# Side-chain chemistry of a minibinder against a plant C2 domain

The site on this target, a C2 domain-containing protein from rosids, posed a mixed chemical problem. Built mostly from loops, it placed lysine and arginine side chains near an aspartate, several small polar residues and a tryptophan. A partner for such a surface has to cover nonpolar atoms while compensating the charged and polar groups for the water they lose.

Target sequence: MASRYELQVRVASARRLKNVNWRHGPNRPYAVVWVDPNNKCSTRVDEDGDTQANWDQTLIIPLPPEPLQDLTLFIDVVHAASEHEDTNPFIGSARLSLLDVGIGECATHAFTLKRSSGRPQGKVEVSATVREPAYRTQGGYCTPPYGVPPPQQPQTASNGEEVLFKLI

Starting minibinder, 79 residues: PKFRVFERNGEYYLEVIINGKPKYIRLLEPETGFSDADLLDMAESLGPGQTIPLDVSENASDEEMLQAFIKIMREYLKQ

Folding the sequences together gives this model.
């Protein structure tokens, strides 16, 4: 392990989300965050959310050994589609360069979400802090959301505690 | 009938499946009122192979198909 840092990400809220489930009902939004696409973390689903979400959930992302200036936090907001909903569940994405997050400093931003078309719609509020780990018992992966699958992307198998994504 | 929107070489098309066969109508902003960004957003709102019901008869004219699509697109963009 070359990196001594982890990213603490508080995924607070989202608003003015596109309802991608408009033919079937409200959105059921959750957020997916990562630095390494093989190690994605998710919030819980806001079952009451629709075009807004209130997660207020902190996720811990172990950072890869690369310099912080070369690392980007990716954030997707996604609808938790049931098997009966024939929709693309992707709501929007944002990104944050870790160069803009000082070590030991908290950067709080409301990021404009971009639809897959590039159209801006919605905002997500995120606080991120780069720090040295206070504990080392975690297997280097994000804790998966309780009962919620990650977005429809390939993923690599996990550590010995919970499975979502792998880094370290 | 069912439809989707797709892009080909910078141009946008309405594909309508009628009697099991595709029919294509080119989508132009002066006629529809929708920008390329609007149409791309609709095109990407569906997963691969997915379509949306279009409330027209199997004998609908191109204009009837287009007007039905415009109605749906307006609802989509309100979301």
């Amino acid at each position: 392990m070359a990196s001594r840092y982890e990213l603490q990400v508080r995924v607070a809220s989202a608003r003015r989300l596109k309802n991608v489930n408009w033919r079937h009902g409200p959105n059921r939004p959750y957020a997916v965050v990562w630095v390494d696409p093989n190690n994605k973390c998710s919030t819980r689903v806001d079952e009451d959310g629709d075009t807004q979400a209130n997660w207020d959930q902190t996720l811990i992302i172990p950072l890869p050994p690369e310099p912080l200036q070369d690392l980007t936090l990716f954030i997707d907001v996604v609808h938790a589609a049931s098997e009966h909903e024939d929709t693309n569940p992707f709501i929007g994405s944002a990104r944050l360069s870790l160069l803009d997050v000082g070590i030991g400093e908290c950067a709080t931003h409301a990021f404009t979400l971009k639809r897959s078309s590039g159209r801006p719609q919605g905002k997500v509020e995120v606080s991120a802090t780069v720090r040295e780990p206070a504990y080392r018992t975690q297997g280097g992966y994000c804790t998966p959301p309780y009962g919620v699958p990650p977005p429809q992307q390939p993923q690599t198998a996990s550590n010995g505690e919970e499975v979502l994504f792998k880094l370290i | 009938p069912k439809f989707r929107v797709f892009e080909r070489n910078g141009e946008y098309y309405l594909e309508v499946i009628i009697n099991g066969k595709p029919k294509y109508i080119r989508l132009l902003e002066p006629e529809t009122g929708f920008s390329d960004a609007d149409l791309l957003d609709m095109a990407e709102s569906l997963g691969p192979g997915q379509t949306i019901p279009l409330d027209v008869s199997e004998n609908a004219s191109d204009e009837e198909m287009l007007q039905a699509f415009i109605k749906i697109m307006r609802e989509y963009l309100k979301q």

All structures and outcomes here came from computed predictions of the interface, and no affinity was measured.

In the binder's first helix, Asp38 and Asp41 formed salt bridges with target Arg119 and Arg115, respectively, and Glu44 hydrogen-bonded to target Ser116 and Ser117. Binder loop residues Gln50 and Ile52 lay against target Asp86 and Arg23. From the binder's second helix and tail, Ile72, Glu75, Tyr76 and Gln79 met target Trp22. A script chose the mutations, and each variant was built on and compared with the template, meaning the best design up to that point.

## The first helix, the following loop and the tail

The first variant combined E15Q in the second strand, E44D in the first helix and I52F in the loop, and was predicted to diminish binding sharply. Position 15 made no lasting target contact in either form. The shorter Asp44 still hydrogen-bonded to target Asn88 and Ser116 but lost the Ser117 backbone, while Phe52 reached target Trp22 as well as Arg23. The binder shifted, and its Tyr76 lost a hydrogen bond to target Arg115. New contacts around the tryptophan apparently did not compensate.

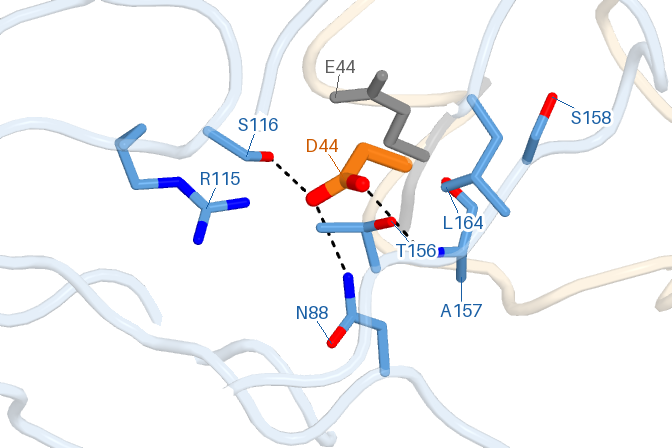
E44D, with the old side chain in gray overlaid on the new pose, the new one in orange, and target residues including Asn88, Ser116 and Ala157 in blue. Dashes in these pictures mark polar contacts in a single prediction; only those that persist from model to model count as bonds in the text.

With A37D and L46I in the first helix, plus I52F, the design was far less likely to bind, by the model. Ala37 and Leu46 had only grazed the target, whereas Ile52 had rested on its Arg23. The variant could not be placed reliably, so no new contacts were available to explain the loss.

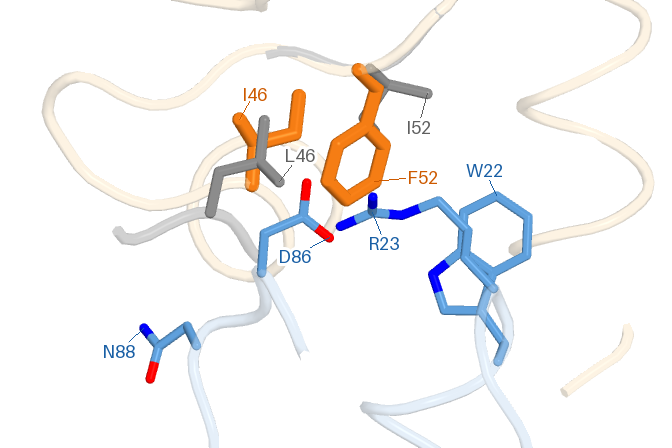
I52F and L46I, overlaid on the template's pose beside target Trp22, Arg23, Asp86 and Asn88.

Q79N, at the binder's C terminus, left predicted binding about the same. Gln79 had touched target Lys18 and Trp22 and made a backbone hydrogen bond with Gln121. Asparagine, one methylene shorter, exchanged these for a backbone hydrogen bond with target Lys18, seemingly an even trade.

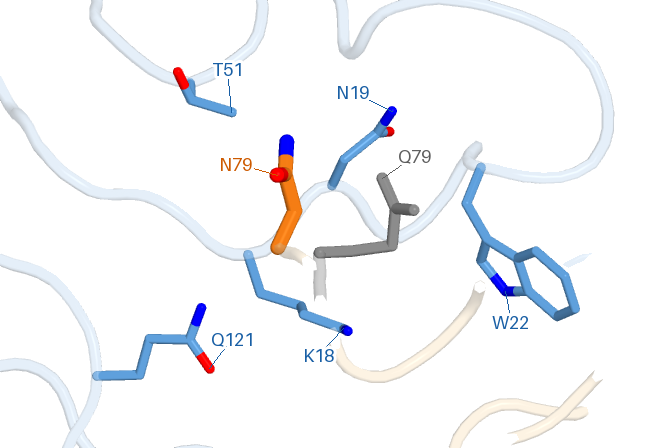
Q79N with target Lys18, Asn19, Trp22, Thr51 and Gln121.

The model judged a variant carrying L46I, I52V and the second-helix mutation E75T less likely to bind. Ile46 remained peripheral and Val52 contacted target Trp22 and Arg23, but Thr75 lost the contact that glutamate had made with the tryptophan. In the shifted pose, binder Gln79 also stopped resting on target Lys18 and Trp22. A looser hold by the binder's C-terminal end may have contributed.

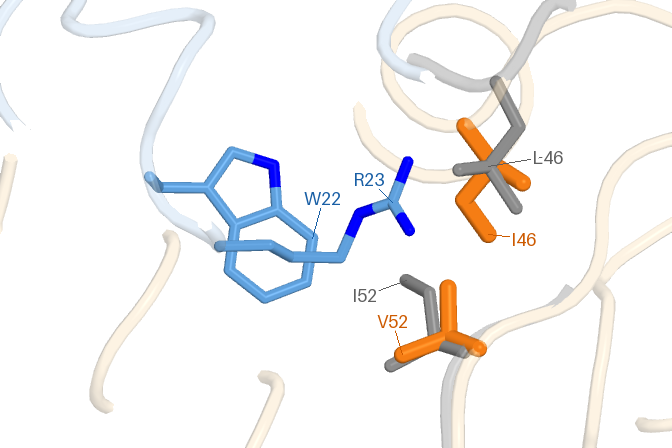
L46I and I52V near target Trp22 and Arg23, with the template overlaid on the new pose.

A large drop in predicted binding followed D41L and E44L in the first helix together with T51K in the loop. No dependable arrangement of the complex emerged. Binder Thr51 had been marginal, but leucines could reproduce neither the salt bridge from Asp41 to target Arg115 nor side-chain hydrogen bonds to the target's serines. Losing that polar complementarity was a plausible cause.

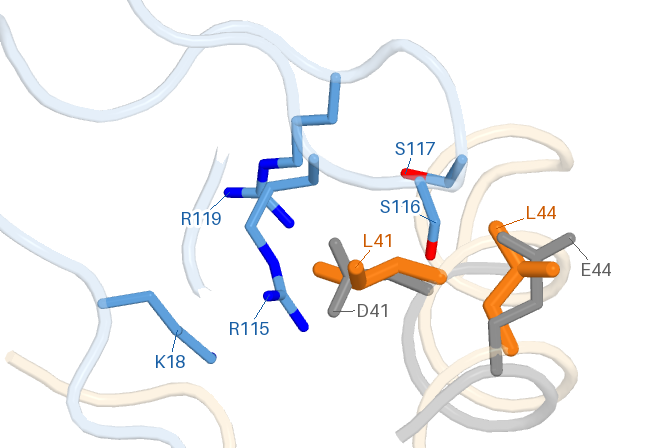
E44L and D41L, overlaid on the template's pose near target Arg115, Ser116 and Ser117.

## The Arg119 and Asp86 edges of the target site

A37E, in the first helix, was predicted to boost binding. Alanine had only brushed target Ser117, whereas glutamate lay along target Arg119 and formed a salt bridge with it, joining binder Asp38. A long acidic side chain probably suited both the arginine's aliphatic stem and its charged tip. This variant became the template.

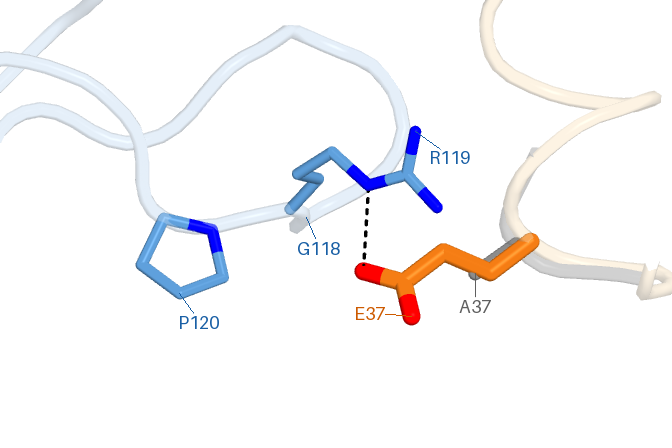
A37E with target Gly118, Arg119 and Pro120.

The loop mutation Q50H made binding much less likely, by the model. Glutamine had leaned on target Asp86, while histidine found no stable partner. The binder moved and its Asp41 lost the hydrogen bond to target Ser117, suggesting that a change in this loop could unsettle the first helix.

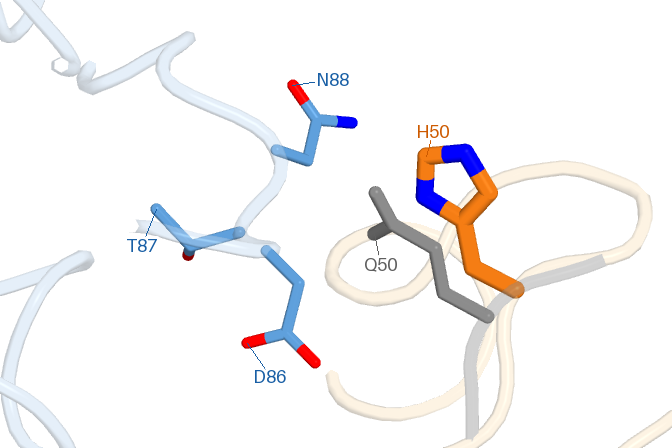
Q50H with target Asp86, Thr87 and Asn88.

Together, D41T, I52V and the second-helix mutation L77V were predicted to diminish binding greatly. The model settled on no reliable complex. Threonine lacked the charge with which Asp41 had paired with target Arg115, and the valines shortened side chains near target Arg23 and Lys18. The missing carboxylate was a likely factor, though it was not isolated.

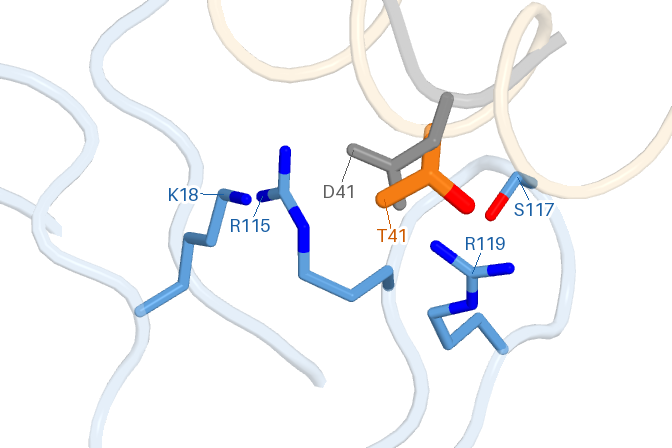
D41T, overlaid on the template's pose near target Lys18, Arg115, Ser117 and Arg119.

A variant with L46I, Q50R and, in the second helix, Y76L was far less likely to bind in the model. Ile46 stayed at the margin, and Arg50 hydrogen-bonded to the backbone of target Thr87. Leu76 still met target Trp22 but lacked tyrosine's contacts with Lys18 and Arg115. As the binder shifted, its Asp41 paired with target Lys18 in place of Arg115, and its Asp38 parted from target Arg119. The tyrosine may have helped to keep this charged network aligned.

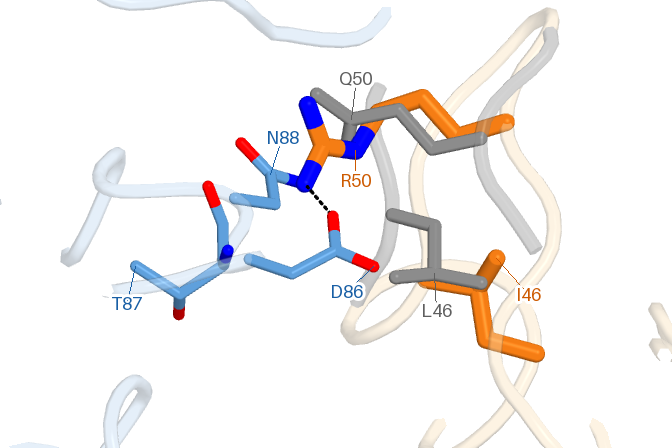
Q50R and L46I near target Asp86, Thr87 and Asn88, with the template overlaid on the new pose.

Combining S45H in the first helix with Q50H and Q79N made the design more likely to bind, by the model. Ser45 had offered only a backbone hydrogen bond to target Asn88; His45 retained such a bond and also fitted against target Val20 and Asn88. His50 now hydrogen-bonded to target Asp86, and Asn79 engaged target Lys18, Asn19 and Thr51. Binder Met42 and Ile52 closed in on target Trp22, although binder Glu44 lost its hydrogen bonds.

Because Q50H alone had been strongly unfavorable and Q79N neutral, the gain appeared to depend on context, perhaps on the added bulk at position 45. All three mutations entered the template.

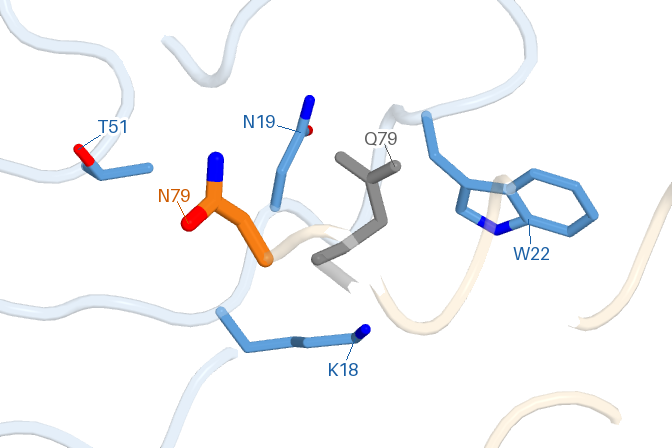
Q79N with target Lys18, Asn19, Trp22 and Thr51.

Predicted binding fell steeply with the loop mutations S35D and P53W and the first-helix mutation D38Q. Neutral Gln38 gave up the salt bridge to target Arg119, and Asp35 made no steady contact to replace it. Trp53 gained a backbone hydrogen bond with target Arg23, which proline had scarcely reached, but the binder moved and its Asp41 lost the bond to target Ser117. The placement of an acid seemed to matter more than its mere presence.

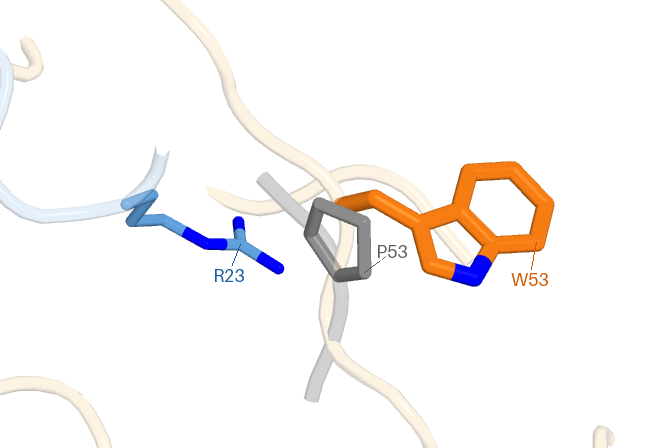
P53W with target Arg23.

## Target Trp22 and the polar surface beside it

R8E in the first strand, M42F in the first helix and I72V in the second were jointly predicted to boost binding. Position 8 had no persistent target contact, and positions 42 and 72 touched target Trp22 both before and after, so the contacts did not explain the gain. A rigid phenyl ring may have fitted the indole better, or the added negative charge may have suited this basic site. The template took on all three mutations.

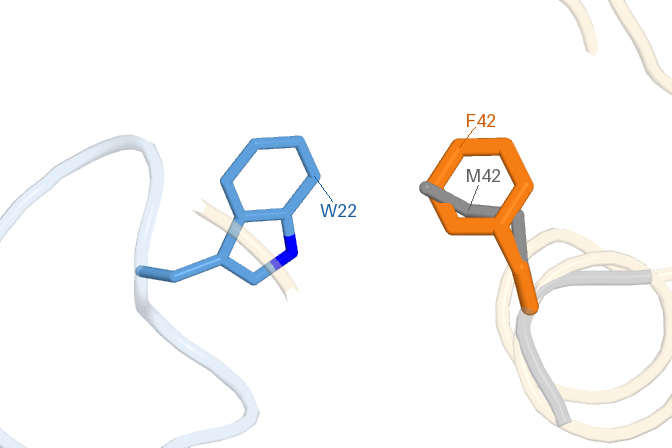
M42F with target Trp22.

Shortening a first-helix acid by E37D left the design about as likely to bind, by the model. Aspartate lost the salt bridge and only skimmed target Arg119. That bridge was evidently dispensable here, and nearby negative charge may have accounted for part of the earlier benefit of A37E. The template kept Glu37.

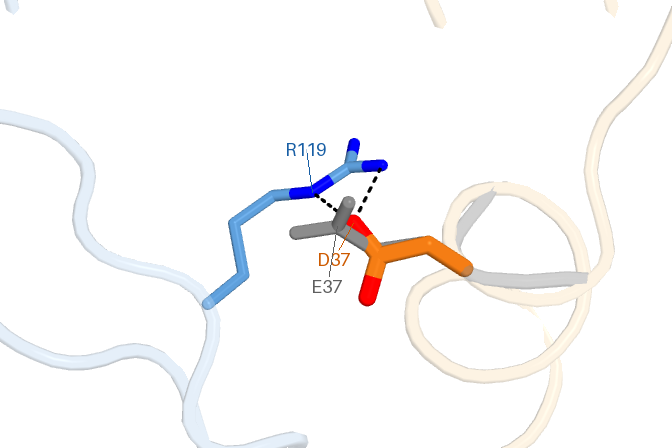
E37D near target Arg119, with the template overlaid on the new pose.

F42Y was predicted to diminish binding severely. The ring still lay against target Trp22, but binder His45 lost a hydrogen bond that it made to this tryptophan in the template. Binder Val72 also left the tryptophan, and Glu37 no longer lay along target Arg119. The added hydroxyl, which needs both room and a polar partner, may have disturbed a closely fitted cluster.

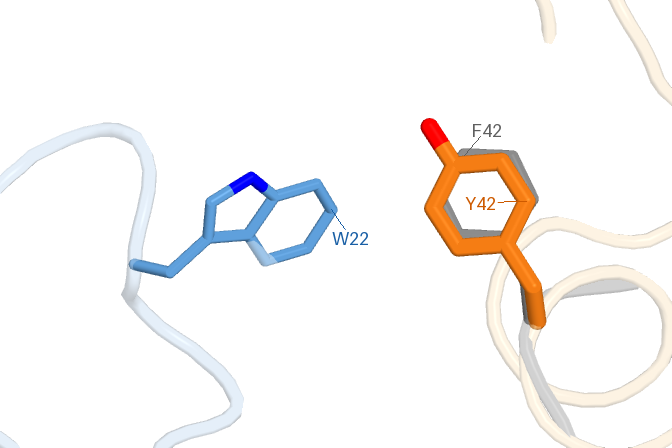
F42Y near target Trp22, with the template overlaid on the new pose.

The model found binding far less likely after E37I, D41R and Y76D, and gave no trustworthy placement. The first two mutations removed acids that had paired with target Arg119 and Arg115, with Arg41 introducing a potentially repulsive charge. The third removed the ring that had covered target Lys18 and Trp22. Any of these could have contributed.

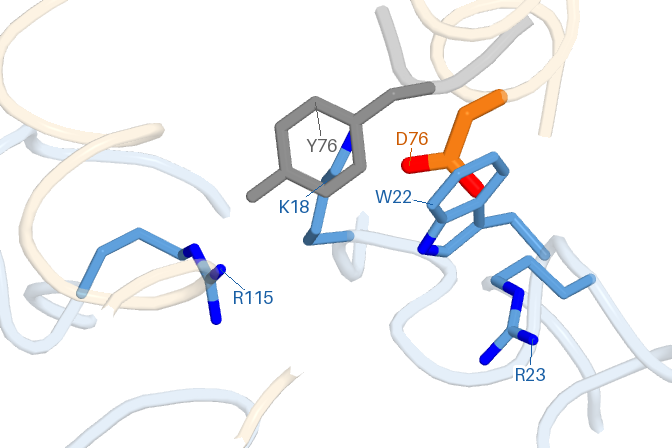
Y76D, overlaid on the template's pose near target Lys18, Trp22, Arg23 and Arg115.

On its own, E44D had little effect on predicted binding, and Glu44 was retained. Glutamate had touched target Ser116 and Ser117, while aspartate reached only the latter. With the hydrogen bonds at this position already gone from the template, there was probably little for a shorter acid to lose.

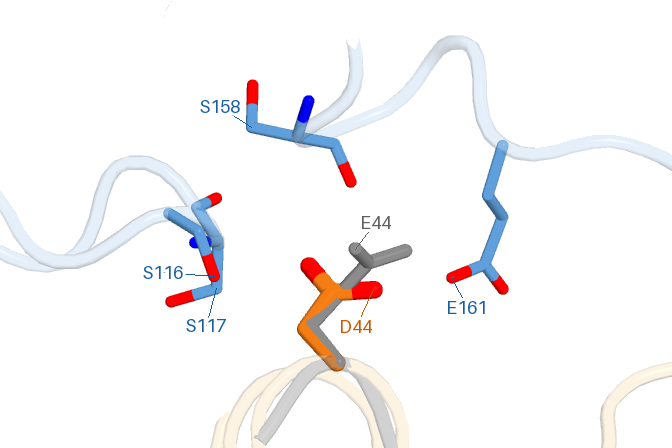
E44D near target Ser116 and Ser117, with the template overlaid on the new pose.

P30I in a loop, H45D in the first helix and M73F in the second greatly diminished predicted binding. Positions 30 and 73 had no steady target contact before or after, although they could have affected the binder's fold. Asp45 stayed against target Val20 and gained a salt bridge to Arg115, but lacked histidine's hydrogen bond to Trp22 and its close fit against Asn88. Binder Glu37 also lost its salt bridge. A new ion pair thus did not ensure a better prediction.

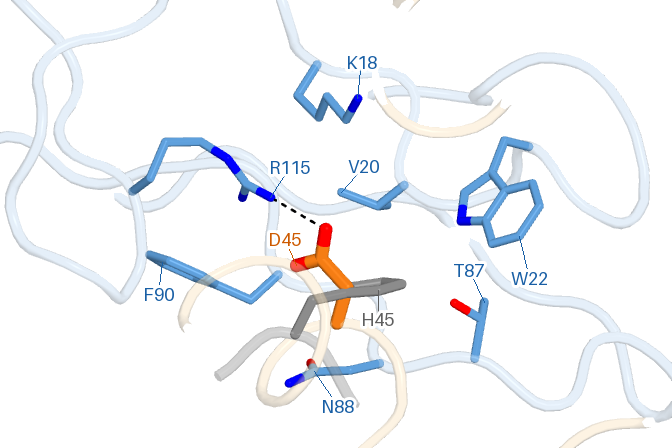
H45D with target residues including Val20, Trp22, Asn88 and Arg115.

The combination of E37D, L40A and Y76Q was much less likely to bind, by the model, and yielded no well-defined complex. Alanine trimmed a first-helix side chain that had rested on target Ser117, and glutamine removed the aromatic ring beside target Lys18 and Trp22. Since E37D alone had been tolerated, L40A, Y76Q or both were the likelier cause.

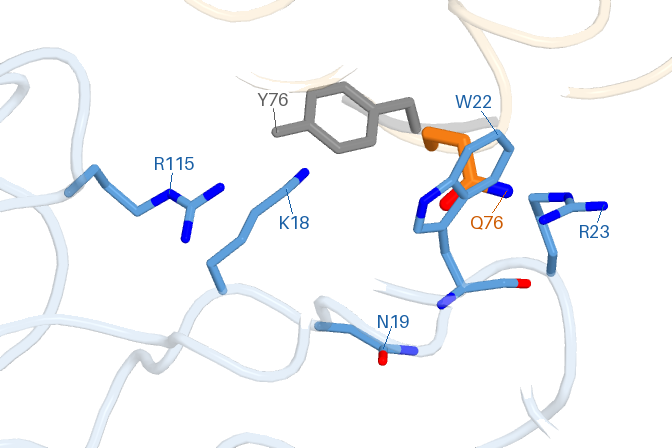
Y76Q, overlaid on the template's pose near target Lys18, Trp22 and Arg115.

## The interface as a whole

The best design carried R8E, A37E, M42F, S45H, Q50H, I72V and Q79N. Its interface was modelled with confidence, and it was predicted to be far more likely to bind than the starting design.

Final sequence: PKFRVFEENGEYYLEVIINGKPKYIRLLEPETGFSDEDLLDFAEHLGPGHTIPLDVSENASDEEMLQAFIKVMREYLKN

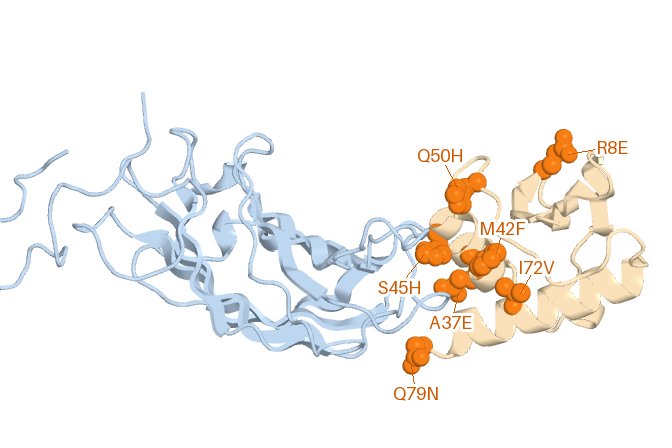
The whole final complex, with the target in pale blue, the binder in pale orange and side chains that differ from the start as orange spheres.

The predictions favored an acidic first helix facing the target's arginines, with binder Asp41 at target Arg115 and Ser117, and binder Asp38 and Glu37 at target Arg119. Positions 37 and 44 each accepted either acid in the final template. Around target Trp22, they favored a largely nonpolar cluster of binder Phe42, Ile52, Val72 and Tyr76, bordered by Glu75, with the tyrosine also hydrogen-bonding to target Arg115. Binder His45 supplied both a ring surface and hydrogen bonding between target Val20, Trp22 and Asn88, while binder His50 was favored at target Asp86 only in combination with S45H and Q79N.

The clearest changes to avoid, because they were tested singly, were a ring hydroxyl at binder position 42 and Q50H without its accompanying mutations. Every variant that replaced binder Asp38, Asp41 or Tyr76 also fared far worse in the predictions, although each carried other mutations. Overall, the model favored designs that added contacts while preserving these charged and aromatic ones.